Designing a minibinder against a DMP19 C-terminal domain protein

The target is a DNA mimic protein DMP19 C-terminal domain-containing protein from Opitutaceae, and the sequence here may be just one domain of it.

Target: MNADLAMQRALDRLKRLGFAGLSEEEKTLAAIWHFESKVANAGFERYFKTVDGELARHAPAAFRAVEARTQAEIAEQANAVFGPGGVPTDPRLREQALRTLSDEARRTFDALERRYFESARDLEDRLARYLERHAPAAR

The site is mostly helical, with acidic residues around a few hydrophobic side chains. The binder has 65 residues in three helices.

Starting binder: SEIEILERRYREILARIEASGDEIAKERLERRYREFSDLVRAGRADRDDKRFFRRTLLYHEFDLR

Predicted complex (target, then binder):
């Protein structure tokens, strides 16, 4: 199964089963797809407005699981903008935090977006290796 | 050719984004295309550049579902 289809299926299963219902591999795949697609399409503010809060908290671990260390650092630094409590899982609290972002926090998101696209060239190869190691179970 | 296929897909996806009214997504996809197209015209678009642009198109297409 190619990585794109596997990630899209993981997101579809997230919708049906919720975060806790996903396997570890599905959590990894769903977190990376959502992160990359939303950051690419509209930046970190759209990402945090639309992401499942548990999935956003999982994104650094997801990137580490595929050995994408730089992307894991970026996801961790983006989450840290919300402070020591981390990304709020309640979407209303998360939206409120986004509305009150300082200019410095917004500049941090912009810089992290640029850094992500500068570093993302090898992600597809890392995903392919991850899938080979963790051949997906029937779903 | 692969580049011609990518450019056709770009035009199709951009038209769908325009119809949706998402100006943020439009601006970002147009910027990624300009960067990719500049590499193509310079003869510098390598395999990773084509893969990255294809992936960008896939992400935008997925959001339109």
């Amino acid at each position: 199964m190619n990585a794109d289809l596997a990630m899209q299926r993981a997101l579809d299963r997230l919708k049906r089963l919720g975060f806790a219902g996903l396997s570890e591999e599905e959590k990894t795949l769903a977190a990376i797809w959502h992160f990359e697609s939303k950051v690419a399409n509209a930046g970190f503010e759209r990402y945090f407005k639309t992401v499942d809060g548990e999935l956003a908290r999982h994104a650094p671990a997801a990137f580490r699981a595929v050995e994408a260390r730089t992307q894991a650092e970026i996801a961790e630094q983006a989450n840290a903008v919300f402070g020591p409590g981390g990304v709020p899982t309640d979407p209303r609290l998360r939206e409120q935090a986004l509305r009150t972002l300082s200019d410095e926090a917004r500049r941090t998101f912009d810089a992290l977006e640029r850094r992500y696209f500068e570093s993302a060239r090898d992600l597809e190869d890392r995903l392919a290796r991850y899938l080979e190691r963790h051949a997906p179970a029937a779903r | 050719s692969e580049i011609e296929i990518l450019e056709r897909r770009y035009r199709e996806i951009l038209a769908r984004i325009e119809a949706s009214g998402d100006e943020i997504a439009k601006e970002r996809l147009e910027r990624r295309y300009r960067e990719f197209s500049d590499l193509v015209r310079a003869g510098r678009a390598d395999r990773d550049d084509k893969r990255f642009f294809r992936r960008t198109l896939l992400y935008h297409e997925f959001d339109l579902r």

All structures and binding outcomes here are computed rather than measured. Each variant is built on the baseline, the best design so far, and every swap is in the binder.

Arg51Tyr/Phe62Tyr replaces an arginine paired with target Glu124 and Asp125, and a ring resting on target Gln8, Leu11 and Trp33. Carrying these swaps, the modelled complex appears less stable than the baseline. Tyr62 keeps its packing and hydrogen-bonds to target Asp12, but neutral Tyr51 gives up the salt bridges, which probably costs more.

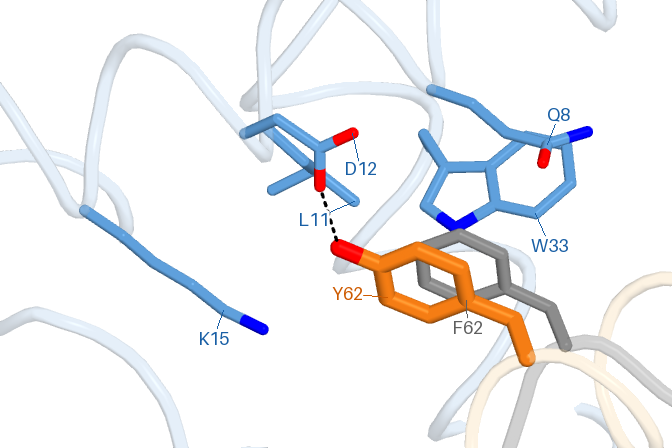
Phe62Tyr near target Gln8, Leu11, Asp12 and Trp33, with the old side chain gray, the new one orange and target residues blue. These views use one predicted model apiece and draw its polar contacts as dashes; the description keeps to bonds found in a majority of the models.

In Ile24Ala/Arg31Trp/Arg32Leu/Asp49Tyr, the old residues respectively touch target Ala42, graze Glu113, lie against Phe117 and pair with Arg121. When you put these in, predicted affinity falls sharply. No reliable docked structure emerges, so the blame can't be divided.

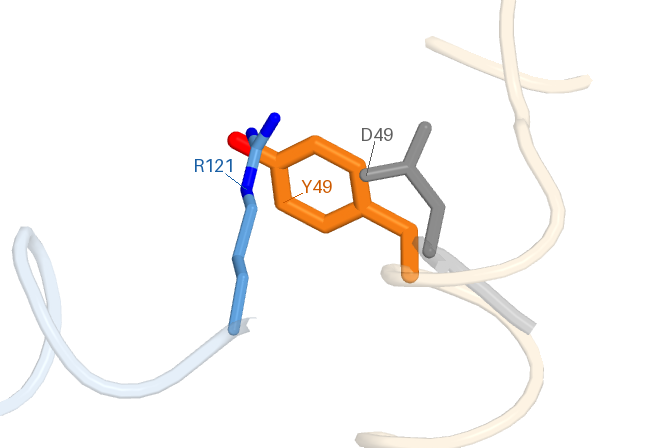
Asp49Tyr near target Arg121, overlaid on the baseline pose.

His60Gly/Arg65Ser removes a hydrogen bond to target Asn41 and a salt bridge to target Asp12. With this pair installed, the design is predicted to be a far inferior binder. Its placement is uncertain, and glycine may both leave a gap and loosen the helix.

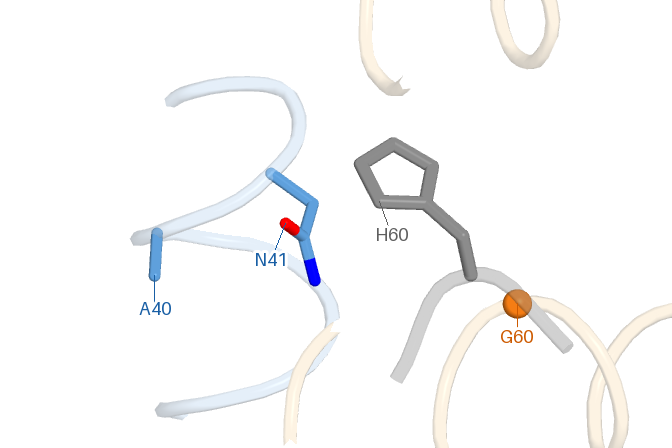
His60Gly near target Ala40 and Asn41.

Arg28Leu/Arg51His/Leu58Ile/His60Tyr alters both sides of the interface. Arg28 and His60 meet the target around Asn41, Arg28 also pairs with its Glu113, Arg51 holds its acids, and Leu58 touches its Asp4 and Trp33. The model suggests this leaves affinity much lower, with no dependable pose. Losing two salt-bridging arginines is a plausible cause.

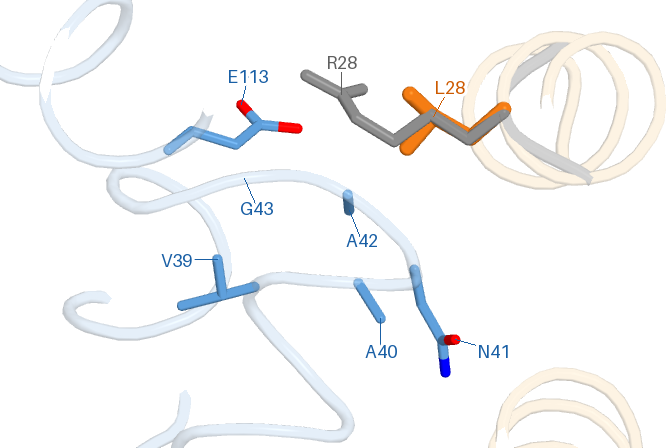
Arg28Leu near target Asn41, Ala42 and Glu113, overlaid on the baseline pose.

Ile24Gln/His60Tyr changes the neighbours of target Ala42 and Asn41. Once it is in the sequence, expected affinity is far lower. The binder finds no convincing position, and either the polar glutamine or the larger ring could be responsible.

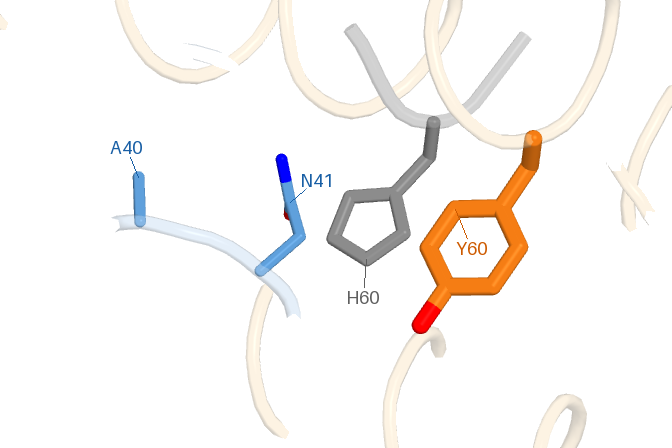
His60Tyr near target Ala40 and Asn41.

Arg51Tyr/Arg55Tyr takes out the arginines that bridge to target Glu124 and Asp125, and to Asp4 and Glu36. Carrying both tyrosines, the predicted complex appears far less stable and has no trustworthy geometry. This acidic patch presumably needs positive partners.

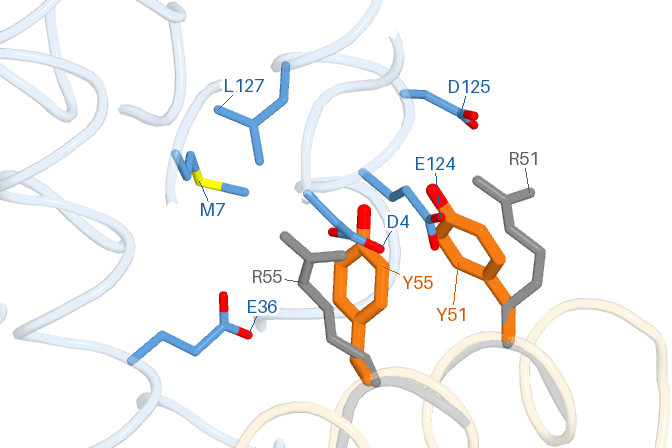
Arg51Tyr/Arg55Tyr near target Asp4, Glu36, Glu124 and Asp125, overlaid on the baseline pose.

In Asp48Lys/Tyr59Met, the aspartate has no steady contact, while the tyrosine lies on target Trp33, Glu36 and Ser37 and hydrogen-bonds to Glu36. When you put these in, predicted affinity rises greatly, and this becomes the baseline. Lys48 forms salt bridges with target Asp122 and Asp125. Met59 loses the Glu36 hydrogen bond but keeps the packing and reaches target Ala40. Charge matching and a more flexible fit may both help.

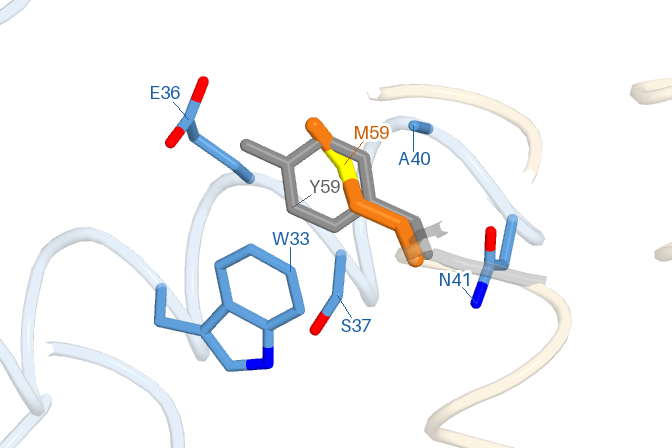
Tyr59Met near target Trp33, Glu36, Ser37, Ala40 and Asn41.

Arg51Phe/Arg65Gln neutralizes the partners of target Glu124, Asp125 and Asp12. With it installed, the design is expected to be a much poorer binder. Phe51 still leans on Glu124 and Gln65 makes no lasting contact, so packing apparently can't replace the salt bridges.

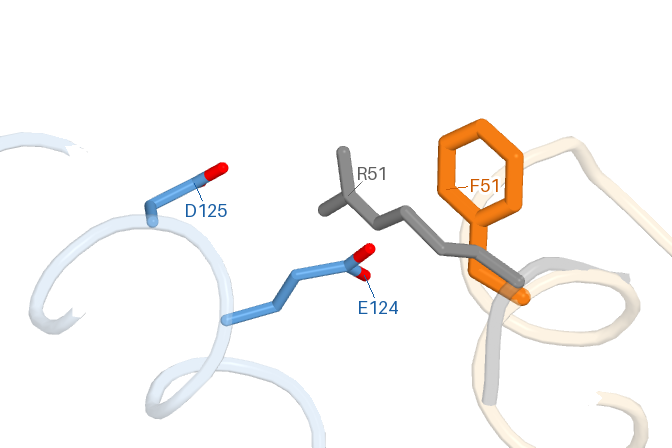
Arg51Phe near target Glu124 and Asp125.

Asp22Pro/Arg31Gln/Arg32Gln/Phe62Leu changes residues that respectively pair with target Arg46, brush Glu113, touch Phe117 and cover the Leu11 and Trp33 patch. The model suggests affinity ends up far lower. With no credible pose, contacts can't tell us why.

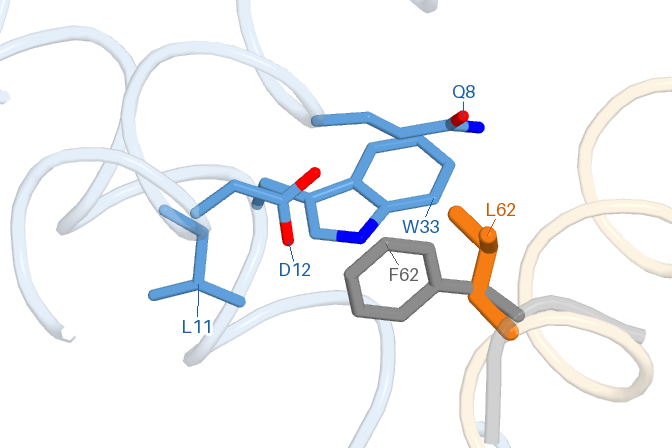
Phe62Leu near target Gln8, Leu11 and Trp33, overlaid on the baseline pose.

Phe52Tyr/Leu58Asn adds polarity where Phe52 sits on target Phe117 and Ala120, and Leu58 on target Asp4 and Trp33. Once these are in, predicted affinity is about unchanged, and the baseline stays. Tyr52 shifts from Phe117 toward target Arg121, and Asn58 hydrogen-bonds to Asp4. New contacts seem to offset the lost ones.

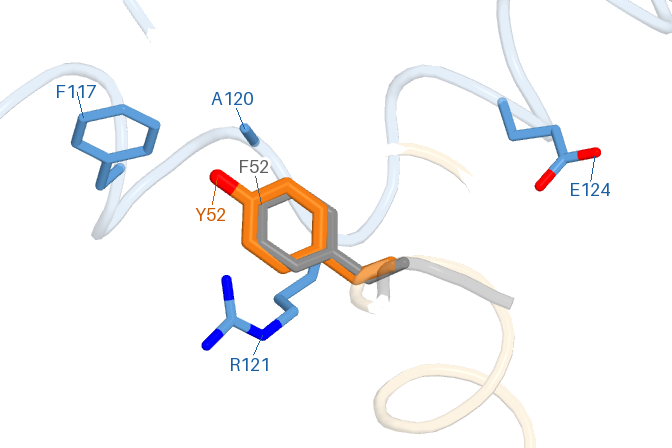
Phe52Tyr near target Phe117, Ala120 and Arg121.

Ala25Met/Phe52Met/Met59Phe/His60Phe changes Ala25, which hardly reaches target Asn41, along with the residues on its Phe117, Trp33 and Asn41. Carrying this set, the modelled complex appears much less stable. Met25 now touches Asn41, Phe60 packs against Ala40 and Asn41, and Phe59 keeps methionine's contacts. Met52 leaves Phe117, but so does the tolerated Tyr52, so contacts don't readily explain the drop.

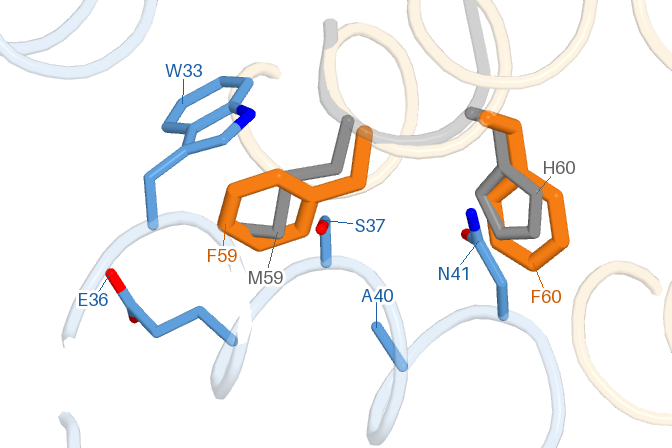
Met59Phe/His60Phe near target Trp33, Ser37, Ala40 and Asn41.

Arg51Lys/Phe62Met keeps the charge facing target Glu124 and Asp125 but removes the ring on its Gln8, Leu11 and Trp33. When you put these in, computed affinity falls. Lys51 bridges only to Asp125, and Met62 touches only Gln8. Arginine's broad charged group and phenylalanine's flat face likely cover these spots better.

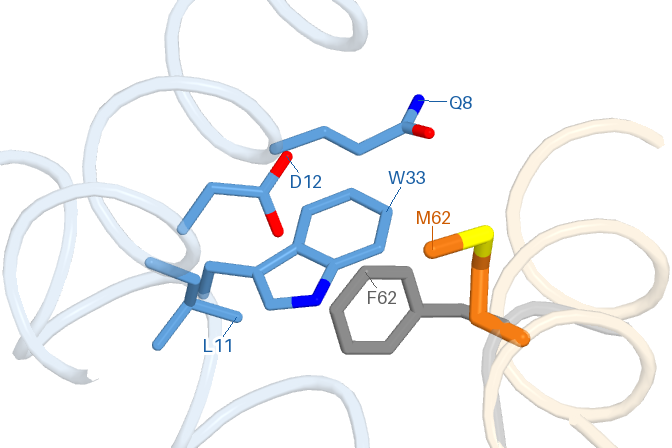
Phe62Met near target Gln8, Leu11 and Trp33.

Ala25Val/Arg51Lys/Arg55Met/Phe62Lys changes the alanine near target Asn41, both arginines on the acidic patch, and the ring on target Trp33. With these installed, the design is predicted to be far inferior, without a settled binding mode. Removing charge at 55 and putting it on a hydrophobic patch at 62 could each hurt.

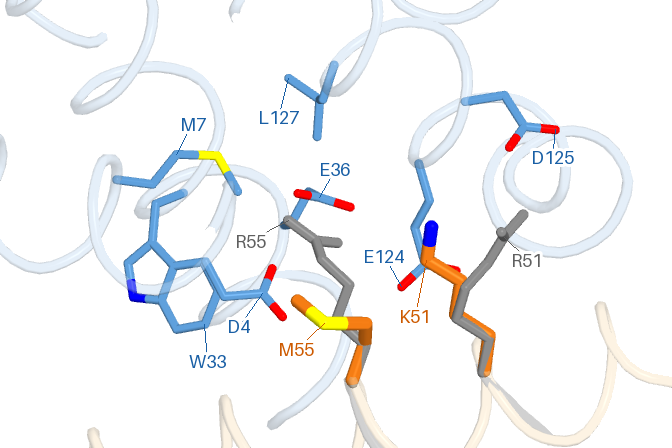
Arg51Lys/Arg55Met near target Asp4, Glu36, Glu124 and Asp125, overlaid on the baseline pose.

Asp49Arg/Arg51Asn/Leu58Ile/Met59Tyr replaces the salt-bridge partners of target Arg121, Glu124 and Asp125, plus two residues on its Trp33. The model suggests this leaves affinity lower. Arg49 now faces a like charge in Arg121, Asn51 and Ile58 only skim the surface, and Tyr59 misses target Ala40. Any of these could contribute.

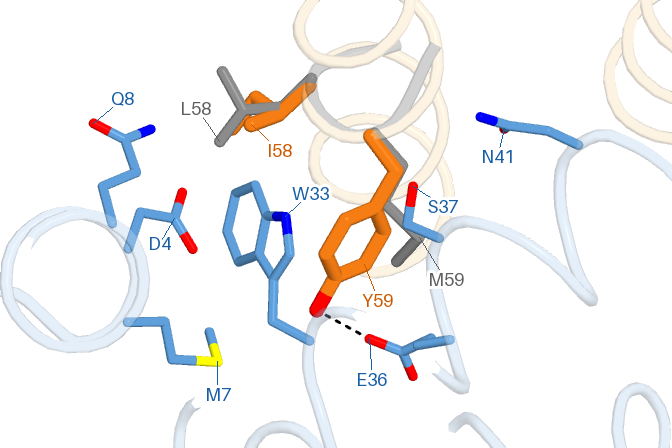
Leu58Ile/Met59Tyr near target Asp4, Trp33, Glu36 and Ser37.

His60Phe/Asp63Glu changes two residues that hydrogen-bond to target Asn41, with Asp63 also pairing with target Lys38. Once both are in, predicted affinity is higher, giving a new baseline. Phe60 packs against target Ala40 and Asn41. The longer Glu63 keeps the salt bridge, hydrogen-bonds to target Ser37 and lies along Ser37, Lys38 and Asn41. Broader packing seems to outweigh the lost hydrogen bonds, though neither swap is tested alone.

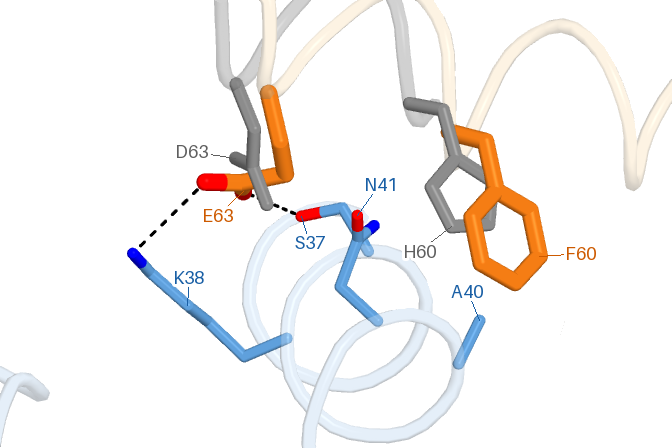
His60Phe/Asp63Glu near target Ser37, Lys38, Ala40 and Asn41.

Arg28His/Arg31Lys alters two arginines that in this baseline both pair with target Glu113. Carrying these, the predicted complex appears less stable. His28 hydrogen-bonds to Glu113 and packs on target Ala40 through Ala42, but Lys31 loses contact, and binder Met59 slips off Ala40. Leaving Glu113 without either salt bridge may be the problem.

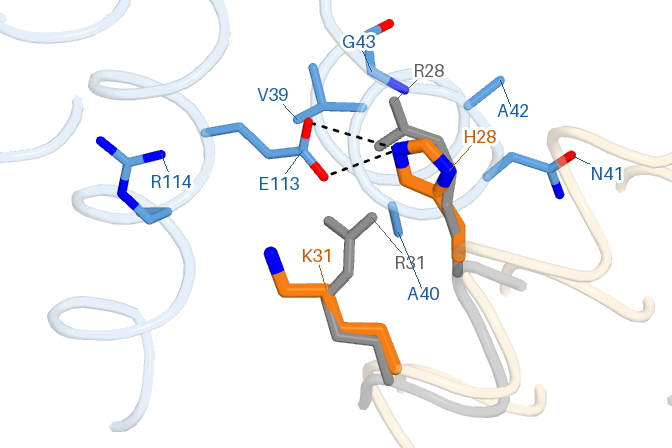
Arg28His/Arg31Lys near target Asn41, Ala42 and Glu113.

Arg28His/Lys48Glu/Met59Phe/Phe60His changes the partners of target Glu113 and Asp122 and both residues covering its Ala40. When you put these in, expected affinity falls steeply, and the docking is unreliable. Glu48 would face the target's aspartates, making repulsion a reasonable suspect.

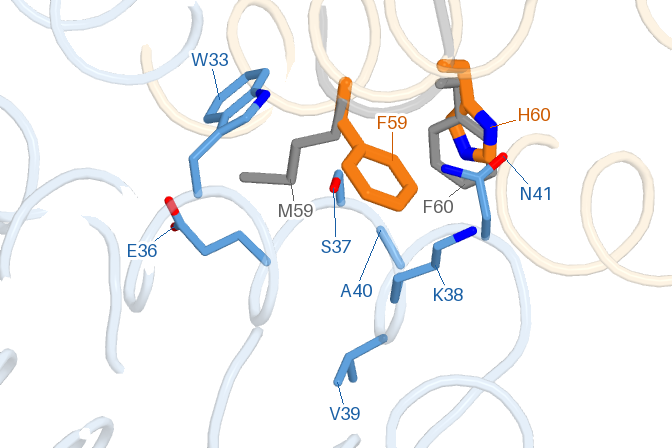
Met59Phe/Phe60His near target Trp33, Ser37, Ala40 and Asn41, overlaid on the baseline pose.

In Glu12Ala/Ala25Arg/Arg28His/Thr56Ile, Glu12 and Thr56 have no steady contact, Ala25 grazes target Asn41, and Arg28 touches its Asn41, Ala42 and Glu113. With these installed, the design is predicted to be a superior binder, and it becomes the baseline. Ala12 still touches nothing. Arg25 hydrogen-bonds to Asn41 despite the nearby target Arg46, and Ile56 packs against target Phe117. His28 hydrogen-bonds to Glu113 and the target's Gly43 backbone, while binder Arg31 remains to pair with Glu113. The gain can't be assigned to one swap.

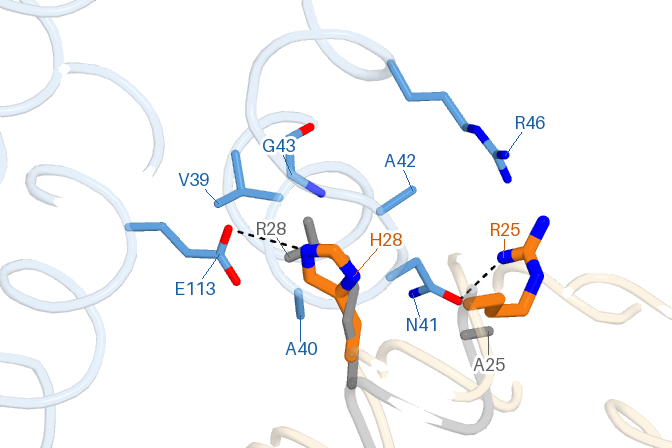
Ala25Arg/Arg28His near target Asn41, Ala42, Gly43, Arg46 and Glu113.

That design is the best overall, with a confidently modelled interface and far better predicted binding than the start. It carries Glu12Ala/Ala25Arg/Arg28His/Asp48Lys/Thr56Ile/Tyr59Met/His60Phe/Asp63Glu.

Final binder: SEIEILERRYRAILARIEASGDEIRKEHLERRYREFSDLVRAGRADRKDKRFFRRILLMFEFELR

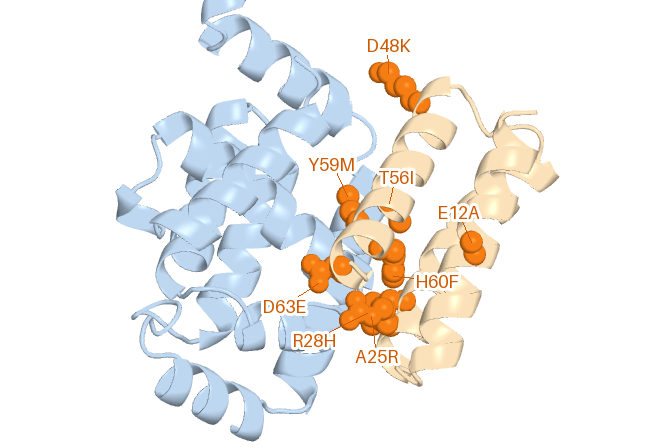
The final complex, with the target pale blue, the binder pale orange and side chains that differ from the start as orange spheres.

The predictions favor matching this target's charges, with the caveat that swaps always come in groups. On the binder, that means Lys48, Arg51 and Arg55 facing the target's Asp122, Glu124, Asp125, Asp4 and Glu36, and Arg31 facing its Glu113. Acids suit positions 49 and 63, opposite target Arg121 and Lys38.

They also favor hydrophobic cover from the binder's third helix: an aromatic ring at 52 and isoleucine at 56 near target Phe117, Met59 and Phe60 over target Trp33 and Ala40, and Phe62 on target Leu11 and Trp33. Binder Arg25 and His28 add hydrogen bonds around target Asn41, and position 58 tolerates asparagine.

Avoid replacing binder Arg51, Arg55 or Phe62, since every variant that does so is predicted to bind worse. The predictions also disfavor glycine or tyrosine at 60, an acid at 48, arginine at 49, and leaving target Glu113 without a positive partner.